Antibody Fv design against a Streptosporangiales acyl carrier protein

The target was an acyl carrier protein from Streptosporangiales: MTEDEIFHQLRALCAEILAVDPSAITPDTDLRDELEADSLDMVELAVASGDRFDLRVDFDLATHVRTLADVTTLVRAGVRAG

The starting Fv, with its heavy chain (HC) and light chain (LC) each numbered sequentially, was: VH: EVQLVQSGAEVKKPGSSVKVSCKASGGHFSIHLMSWVRQAPGQGLEWMGGIIVLFDTTNYAQKFQGRVTITADESTSTAYMELSSLRSEDTAVYYCARARHTRGSFYLDSWGQGTLVTVSS VL: NFMLTQPHSVSESPGKTVTISCTRSSGSIGDSFVYWYQQRPGSAPTTVIYRNTERPSGVPDRFSGSIDSSSNSASLTISGLKTEDEADYYCQSYDSSLSNLVFGGGTKLTVL

This is the structural model for those sequences.
């Protein structure tokens, strides 16, 4: 699965969770500062991403994530069989 | 897919308590947001409360405040609902359900099979 | 806090269309998303409409949801009714001021 394919799915999940238009989200958009995601939003994104990509998600890392580029990198590192 | 399996039916006397368990399997974070909903015979769905497991935060419907306690054990992927001071009108099927969050809303996307609690003298 | 009011029952023939209303008592229906659940006898509920109008994967396109701000209500519409659609239907919204989920009273759909 490519980075673009991962990003498209993450953008859809993120837009749903934050109740924003997907066009408002780029790989470098700061989810907390620009889209005002709170800790519950970030936890829900982590859960949804783990479910979508069949990954174990580290909640401690979720506190350091700022962008979907960051999440894409973590998803790529975590994807095994596919 | 997340599966929620609840403990078996119970018959209780008035004044006692019941504790229903709800074990999640199939998802990585299946119990992080859990709700409990009950349904008396022939009646509608009634939300009792929920828990955000990571933050150890509970919210209870006003009707049940003081009688209901919702807890979770992350190590066993199990949520619990305890209802005390039981009365005959507490006879109902009790459902656990996984809640999902979107900004400004919550909904229930996976439900347990239900646990019948009968309260009779 | 607010209540969601649904008709107690509705009935219609196979192949026809039915609409089930869900009216919010105070505040705006648009303040929070509305979800719809189907409950067949003896079974747990399942989601048929998500975020006012969206269908979860696996739900037929004959199920649709809508919002009407002027009547302060949501509606579930089922076209091309099938006998398998006979069930109880609940709307649900969220009261952020109380951190509560709010269910409508439920509607029994009979397909004659």
């Amino acid at each position: 699965m490519t980075e673009d394919e991962i990003f498209h799915q993450l953008r859809a999940l993120c837009a749903e969770i934050l109740a924003v238009d997907p066009s408002a989200i780029t790989p470098d958009t700061d989810l907390r500062d620009e889209l005002e995601a709170d800790s519950l939003d970030m936890v829900e994104l982590a859960v949804a991403s783990g479910d979508r990509f069949d990954l174990r998600v580290d909640f401690d890392l979720a506190t350091h994530v700022r962008t979907l580029a960051d999440v894409t990198t973590l998803v790529r590192a975590g994807v095994r069989a596919g | 897919e997340v599966q929620l399996v609840q403990s078996g039916a119970e018959v209780k006397k008035p004044g006692s308590s019941v504790k229903v368990s709800c074990k999640a399997s199939g998802g990585h974070f299946s119990i992080h947001l859990m709700s409990w909903v009950r349904q008396a015979p022939g009646q509608g769905l009634e939300w009792m409360g929920g828990i955000i497991v990571l933050f150890d935060t509970t919210n209870y419907a006003q009707k049940f405040q003081g009688r209901v306690t919702i807890t979770a054990d992350e190590s066993t992927s199990t949520a619990y609902m305890e209802l005390s001071s039981l009365r005959s009108e507490d006879t109902a099927v009790y459902y656990c359900a996984r809640a999902r969050h979107t900004r400004g809303s919550f909904y229930l996307d996976s439900w347990g099979q239900g646990t019948l609690v009968t309260v009779s003298s | 806090n607010f209540m969601l009011t649904q008709p107690h029952s509705v009935s219609e023939s196979p192949g026809k269309t039915v609409t089930i209303s869900c009216t919010r008592s105070s505040g705006s229906i648009g303040d929070s998303f509305v979800y719809w659940y189907q409950q067949r006898p003896g079974s747990a509920p399942t989601t048929v409409i998500y975020r006012n109008t969206e269908r979860p994967s696996g739900v037929p396109d004959r199920f649709s949801g809508s919002i009407d701000s002027s009547s302060n209500s949501a509606s579930l519409t089922i076209s091309g009714l099938k006998t398998e659609d006979e069930a109880d239907y609940y709307c649900q919204s969220y009261d952020s001021s109380l951190s509560n989920l709010v269910f409508g009273g439920g509607t029994k759909l009979t397909v004659l």

All structures and binding outcomes described here were predicted by computation, and none was measured.

The first candidate, HC Thr102 to Leu in CDR-H3, was expected to bind the target about as well as the starting design. Threonine and leucine both lay against target Glu16 and Ile17, so the larger side chain found no new partner. The starting design remained the running best.

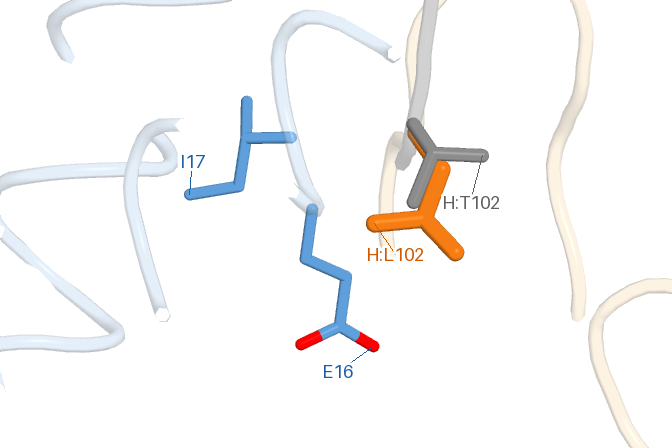
HC Thr102 to Leu beside target Glu16 and Ile17, with the old side chain in gray, the new one in orange and target residues in blue. These views use one predicted model apiece and draw its polar contacts as dashes; the text goes by what most predictions agree on, which may be fewer bonds.

With HC Leu54 to Ile, HC Arg100 to Met and LC Asn100 to Ala, the modelled complex was about as tight as the running best. In CDR-H2, isoleucine kept leucine's contacts with target Val43 and Phe59. In CDR-H3, methionine only grazed target Glu44, where arginine had formed a salt bridge. LC position 100 had no steady contact in either form. The bridge appeared dispensable in this setting, and none of the replacements was kept.

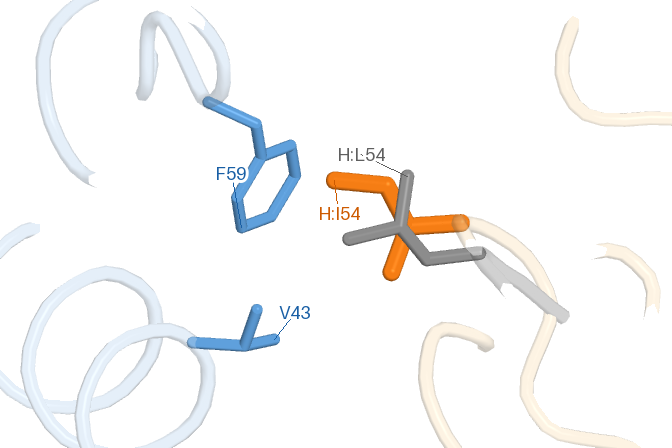
HC Leu54 to Ile beside target Val43 and Phe59.

HC His32 to Tyr, in CDR-H1, made predicted binding much stronger. Histidine had hydrogen-bonded to target Glu44 and rested against Val47, whereas tyrosine only brushed Val47, so its own contacts did not explain the gain. Nearby, however, HC Ile31 came to lie against target Ala46 and Val47, and HC His28 gained a hydrogen bond to the backbone of target Val57. The larger ring may have helped seat the surrounding loop. This candidate became the running best.

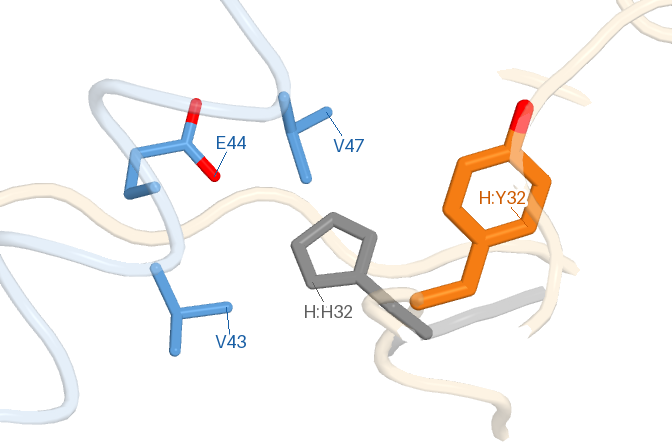
HC His32 to Tyr beside target Val43, Glu44 and Val47.

The mutant combining HC Met34 to Phe, HC Leu54 to Tyr and HC Thr102 to Leu was expected to bind more avidly than the running best. HC position 54 exchanged contact with target Phe59 for Val43, and HC Ile52 gained contact with target Leu40. HC Leu102 covered target Glu16 and Ile17, where threonine had by then touched only Ile17. HC position 34 made no steady contact before or after. A better fit over these nonpolar surfaces was plausible, but no single replacement could be credited. All three were carried forward, with HC Tyr32, in the new running best.

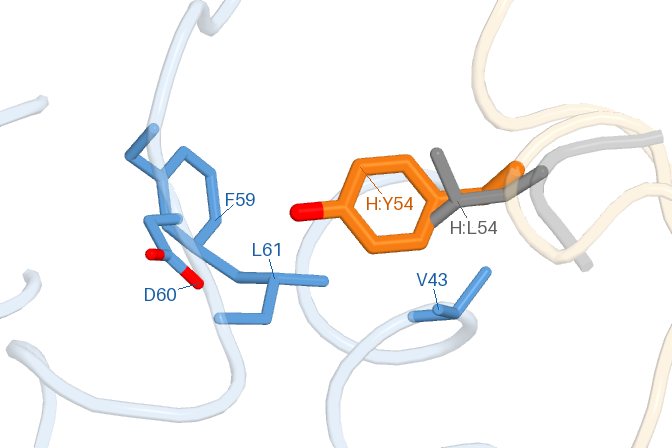
HC Leu54 to Tyr beside target Val43, Phe59, Asp60 and Leu61.

The complex with the HC Arg98 to Ser variant was predicted to be far looser than the running best. Arginine, at the base of CDR-H3, had formed a salt bridge with target Asp51, which a short, neutral serine could not supply. The variant could not be placed reliably on the target, so that explanation remained an inference. The replacement was dropped.

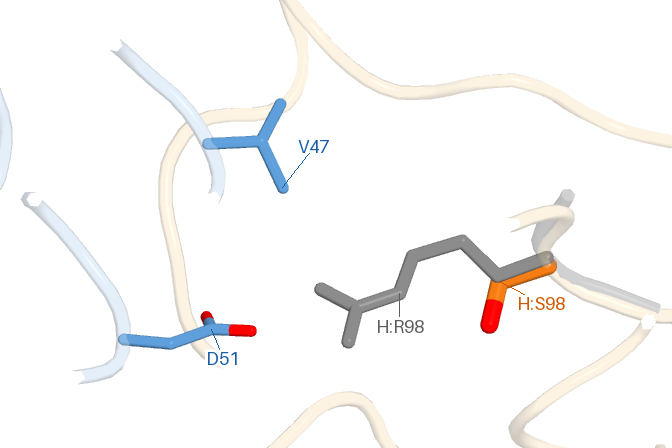
HC Arg98 to Ser, laid onto the earlier design's pose, near target Val47 and Asp51.

HC Ile31 to Arg made computed binding much weaker. Arginine kept the contact with target Ala46 and added a salt bridge to Asp58 and hydrogen bonds to the backbone of Val57 and Phe59, but it lost isoleucine's contact with Val47. Polar groups must shed water to pair, and the new bonds may not have repaid both that cost and the lost nonpolar fit. Isoleucine stayed.

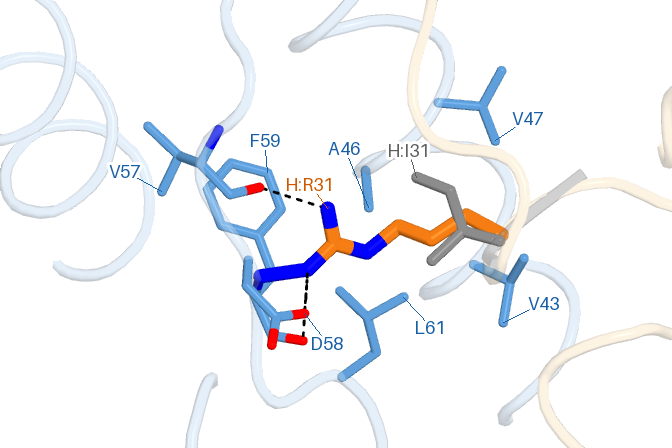
HC Ile31 to Arg among target Ala46, Val47, Val57, Asp58 and Phe59.

The HC Arg98 to Tyr mutant was expected to bind far less avidly than the running best. It yielded no dependable structure of the complex and was set aside. Since a small and a large neutral residue had both fared poorly here, the positive charge facing target Asp51 probably mattered more than bulk.

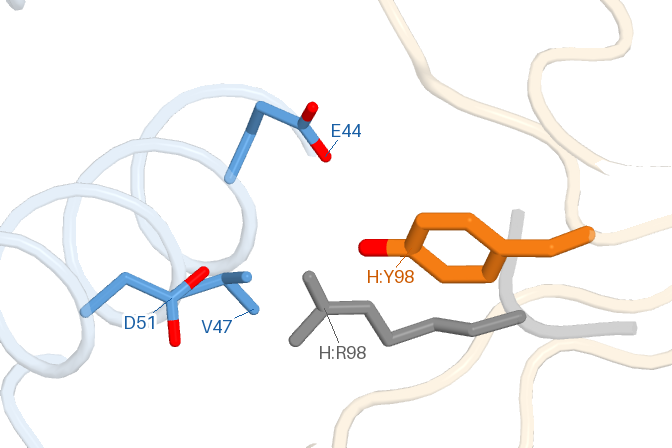
HC Arg98 to Tyr near target Glu44, Val47 and Asp51.

With HC Arg103 to Met, the complex was predicted to hold far less tightly than the running best. This CDR-H3 arginine had formed a salt bridge with target Asp41, lain against Leu18 and hydrogen-bonded to the backbone of Leu18, Leu35 and Glu36. Its own backbone had also bonded to that of target Ile17. The variant's placement was uncertain, but methionine offers length without charge or side-chain hydrogen-bond donors, which suggested that the guanidinium group was what counted. Arginine was retained.

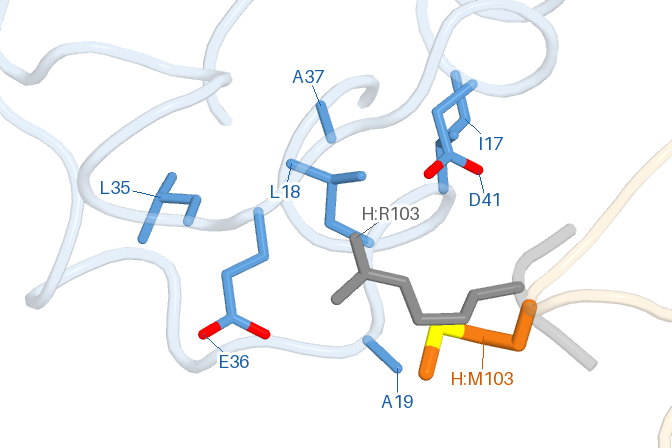
HC Arg103 to Met near target Ile17, Leu18, Leu35, Glu36 and Asp41.

HC Phe106 to Trp, also in CDR-H3, weakened predicted binding sharply. Phenylalanine had sat against target Leu40, as had HC Leu33, Ile52 and His101. The larger indole may not have fitted that crowded site, although there was no trustworthy model in which to confirm a clash. It was not kept.

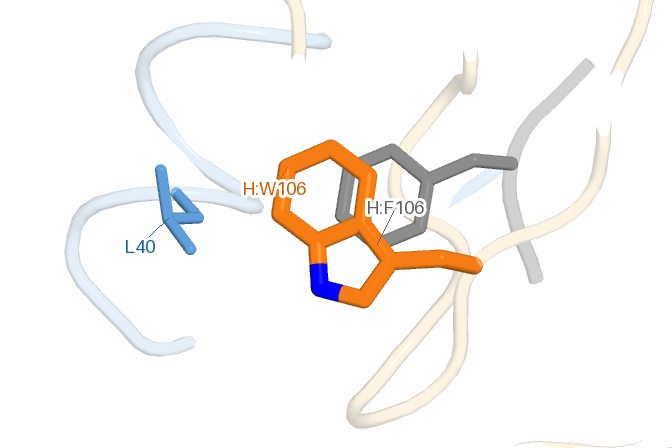
HC Phe106 to Trp beside target Leu40.

The HC Leu33 to Glu mutant was expected to bind much less avidly than the running best. This CDR-H1 leucine had touched target Leu40, while glutamate found no steady partner, and HC Phe106 lost its hold on the same target residue. HC Asp109 no longer sat close to the like charge of target Asp51, but any relief was evidently outweighed. A carboxylate probably suited neither the hydrophobic patch nor its acidic surroundings, and leucine stayed.

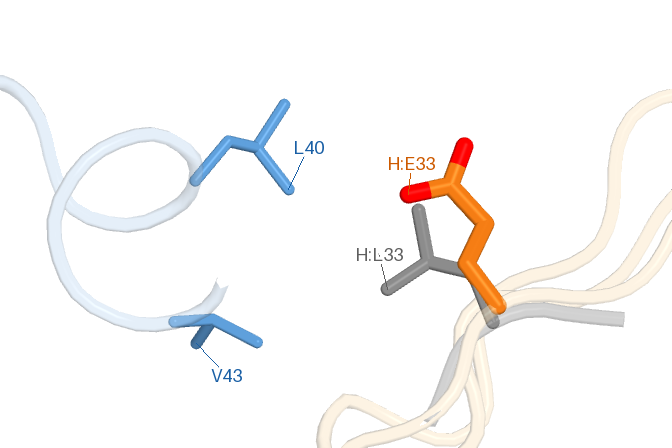
HC Leu33 to Glu near target Leu40 and Val43.

The complex carrying HC Ile31 to Ser, HC His101 to Gln and HC Arg103 to Asn was computed to be far looser than the running best. Isoleucine had covered target Ala46 and Val47, histidine had lain along target Leu40, Asp41 and Glu44, and arginine had bridged to Asp41. The new contacts could not be established. Losing the arginine might have sufficed, given the methionine result, but the effects could not be separated. All three were discarded.

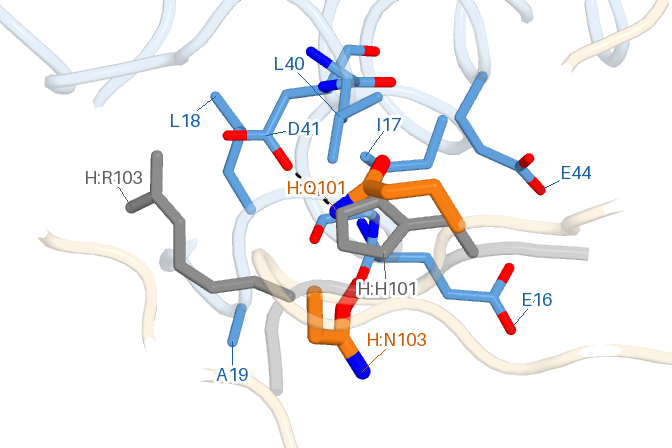
HC Arg103 to Asn and HC His101 to Gln near target Ile17, Leu18, Leu40, Asp41 and Glu44.

Together, HC Tyr32 to His, HC Tyr54 to Ile and LC Gly30 to Arg made modelled binding much weaker. Histidine still touched target Val47, isoleucine met target Phe59 instead of Val43, and HC Ile52 lost target Leu40. LC position 30 had no steady contact either way. The decline was consistent with undoing the earlier gain at HC position 32, though the other replacements may have contributed. The running best was unchanged.

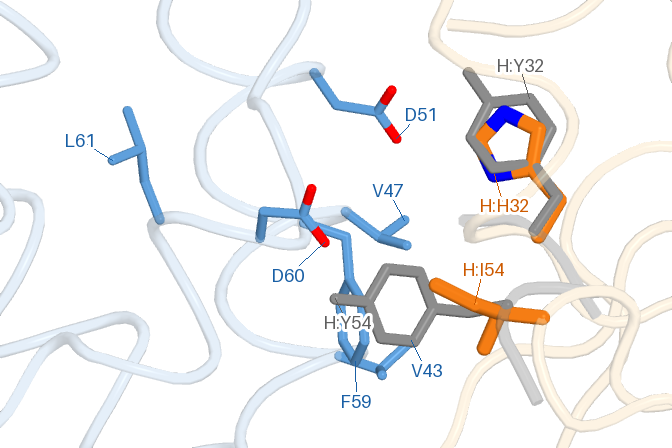
HC Tyr54 to Ile and HC Tyr32 to His near target Val43, Val47 and Phe59.

The mutant with HC Arg100 to Lys, HC Leu102 to Asn and LC Tyr50 to Val was expected to bind far less avidly than the running best. Arginine had by then been bridging target Glu44 and Asp51, whereas lysine made no steady contact despite its charge. Asparagine traded leucine's fit against target Glu16 and Ile17 for a hydrogen bond to the Ile17 backbone and contact with Ala19. In the LC framework, valine lost tyrosine's hydrogen bond to target Glu16. The Fv also shifted, parting HC Ile31 from target Ala46 and HC Tyr32 from target Val47. No one replacement could be blamed, and none was kept.

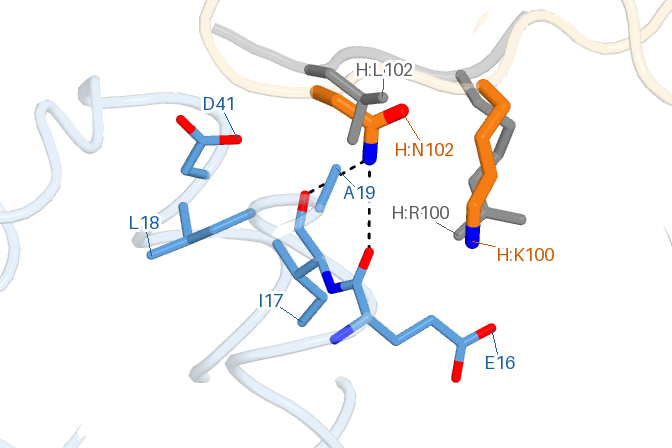
HC Leu102 to Asn and HC Arg100 to Lys, with the old binder laid onto the new pose, near target Glu16, Ile17 and Ala19.

With HC His28 to Ala, HC Phe55 to Leu and HC Leu102 to His, the predicted complex was much less tight than the running best. The original histidine had touched target Arg56 and bonded to the Val57 backbone, phenylalanine had covered target Ser39 and Val43, and leucine had met target Glu16 and Ile17. With every HC binding loop altered and no reliable arrangement of the complex, the cause remained unresolved. The candidate was dropped.

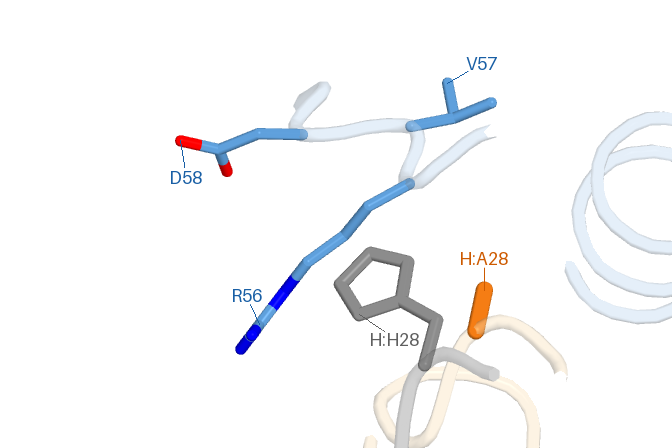
HC His28 to Ala, laid onto the earlier design's pose, near target Arg56, Val57 and Asp58.

HC Arg100 to Tyr made predicted binding far weaker. Arginine had lain against target Glu44 and Val47 while pairing with the charges of Glu44 and Asp51. The variant could not be positioned with confidence, but a neutral ring would forfeit those salt bridges. Methionine had been tolerated here in an early combination, when arginine bridged only to target Glu44, so the position may have grown more important as the interface changed. Arginine was retained.

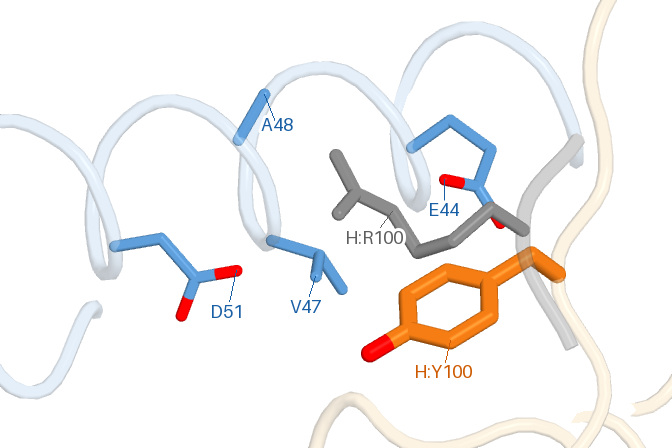
HC Arg100 to Tyr near target Glu44, Val47, Ala48 and Asp51.

The best design overall carried HC His32 to Tyr, Met34 to Phe, Leu54 to Tyr and Thr102 to Leu. It was predicted to bind far better than the start, with moderate confidence in its modelled interface. Its sequence was: VH: EVQLVQSGAEVKKPGSSVKVSCKASGGHFSIYLFSWVRQAPGQGLEWMGGIIVYFDTTNYAQKFQGRVTITADESTSTAYMELSSLRSEDTAVYYCARARHLRGSFYLDSWGQGTLVTVSS VL: NFMLTQPHSVSESPGKTVTISCTRSSGSIGDSFVYWYQQRPGSAPTTVIYRNTERPSGVPDRFSGSIDSSSNSASLTISGLKTEDEADYYCQSYDSSLSNLVFGGGTKLTVL

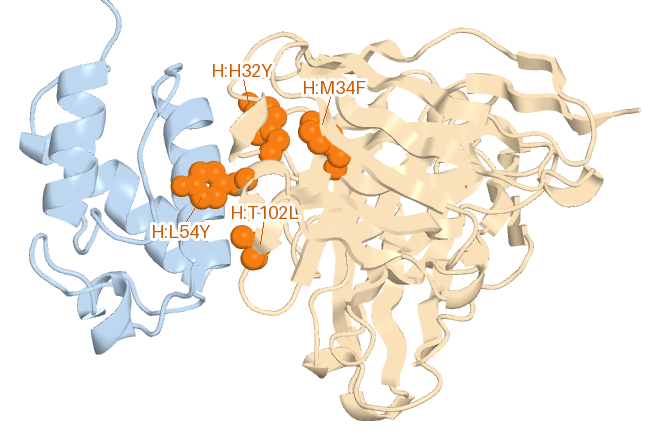
The whole final complex, with the target in pale blue, the binder in pale orange and side chains that differ from the start as orange spheres.

The predictions favored a binder that met this target's acidic residues with CDR-H3 arginines: HC Arg98 at target Asp51, HC Arg100 at target Glu44 and Asp51, and HC Arg103 at target Asp41 and nearby backbone. They also favored nonpolar cover for the target's helical surface, with HC Leu33 and Phe106 at target Leu40 and HC Ile31 at target Ala46 and Val47. Tyrosine at HC position 32 was the only replacement to improve predicted binding alone, while HC Phe34, Tyr54 and Leu102 were supported as a group. The changes to avoid in this design were neutral replacements for those arginines, charged residues in place of HC Ile31 or Leu33, and a larger ring at HC position 106.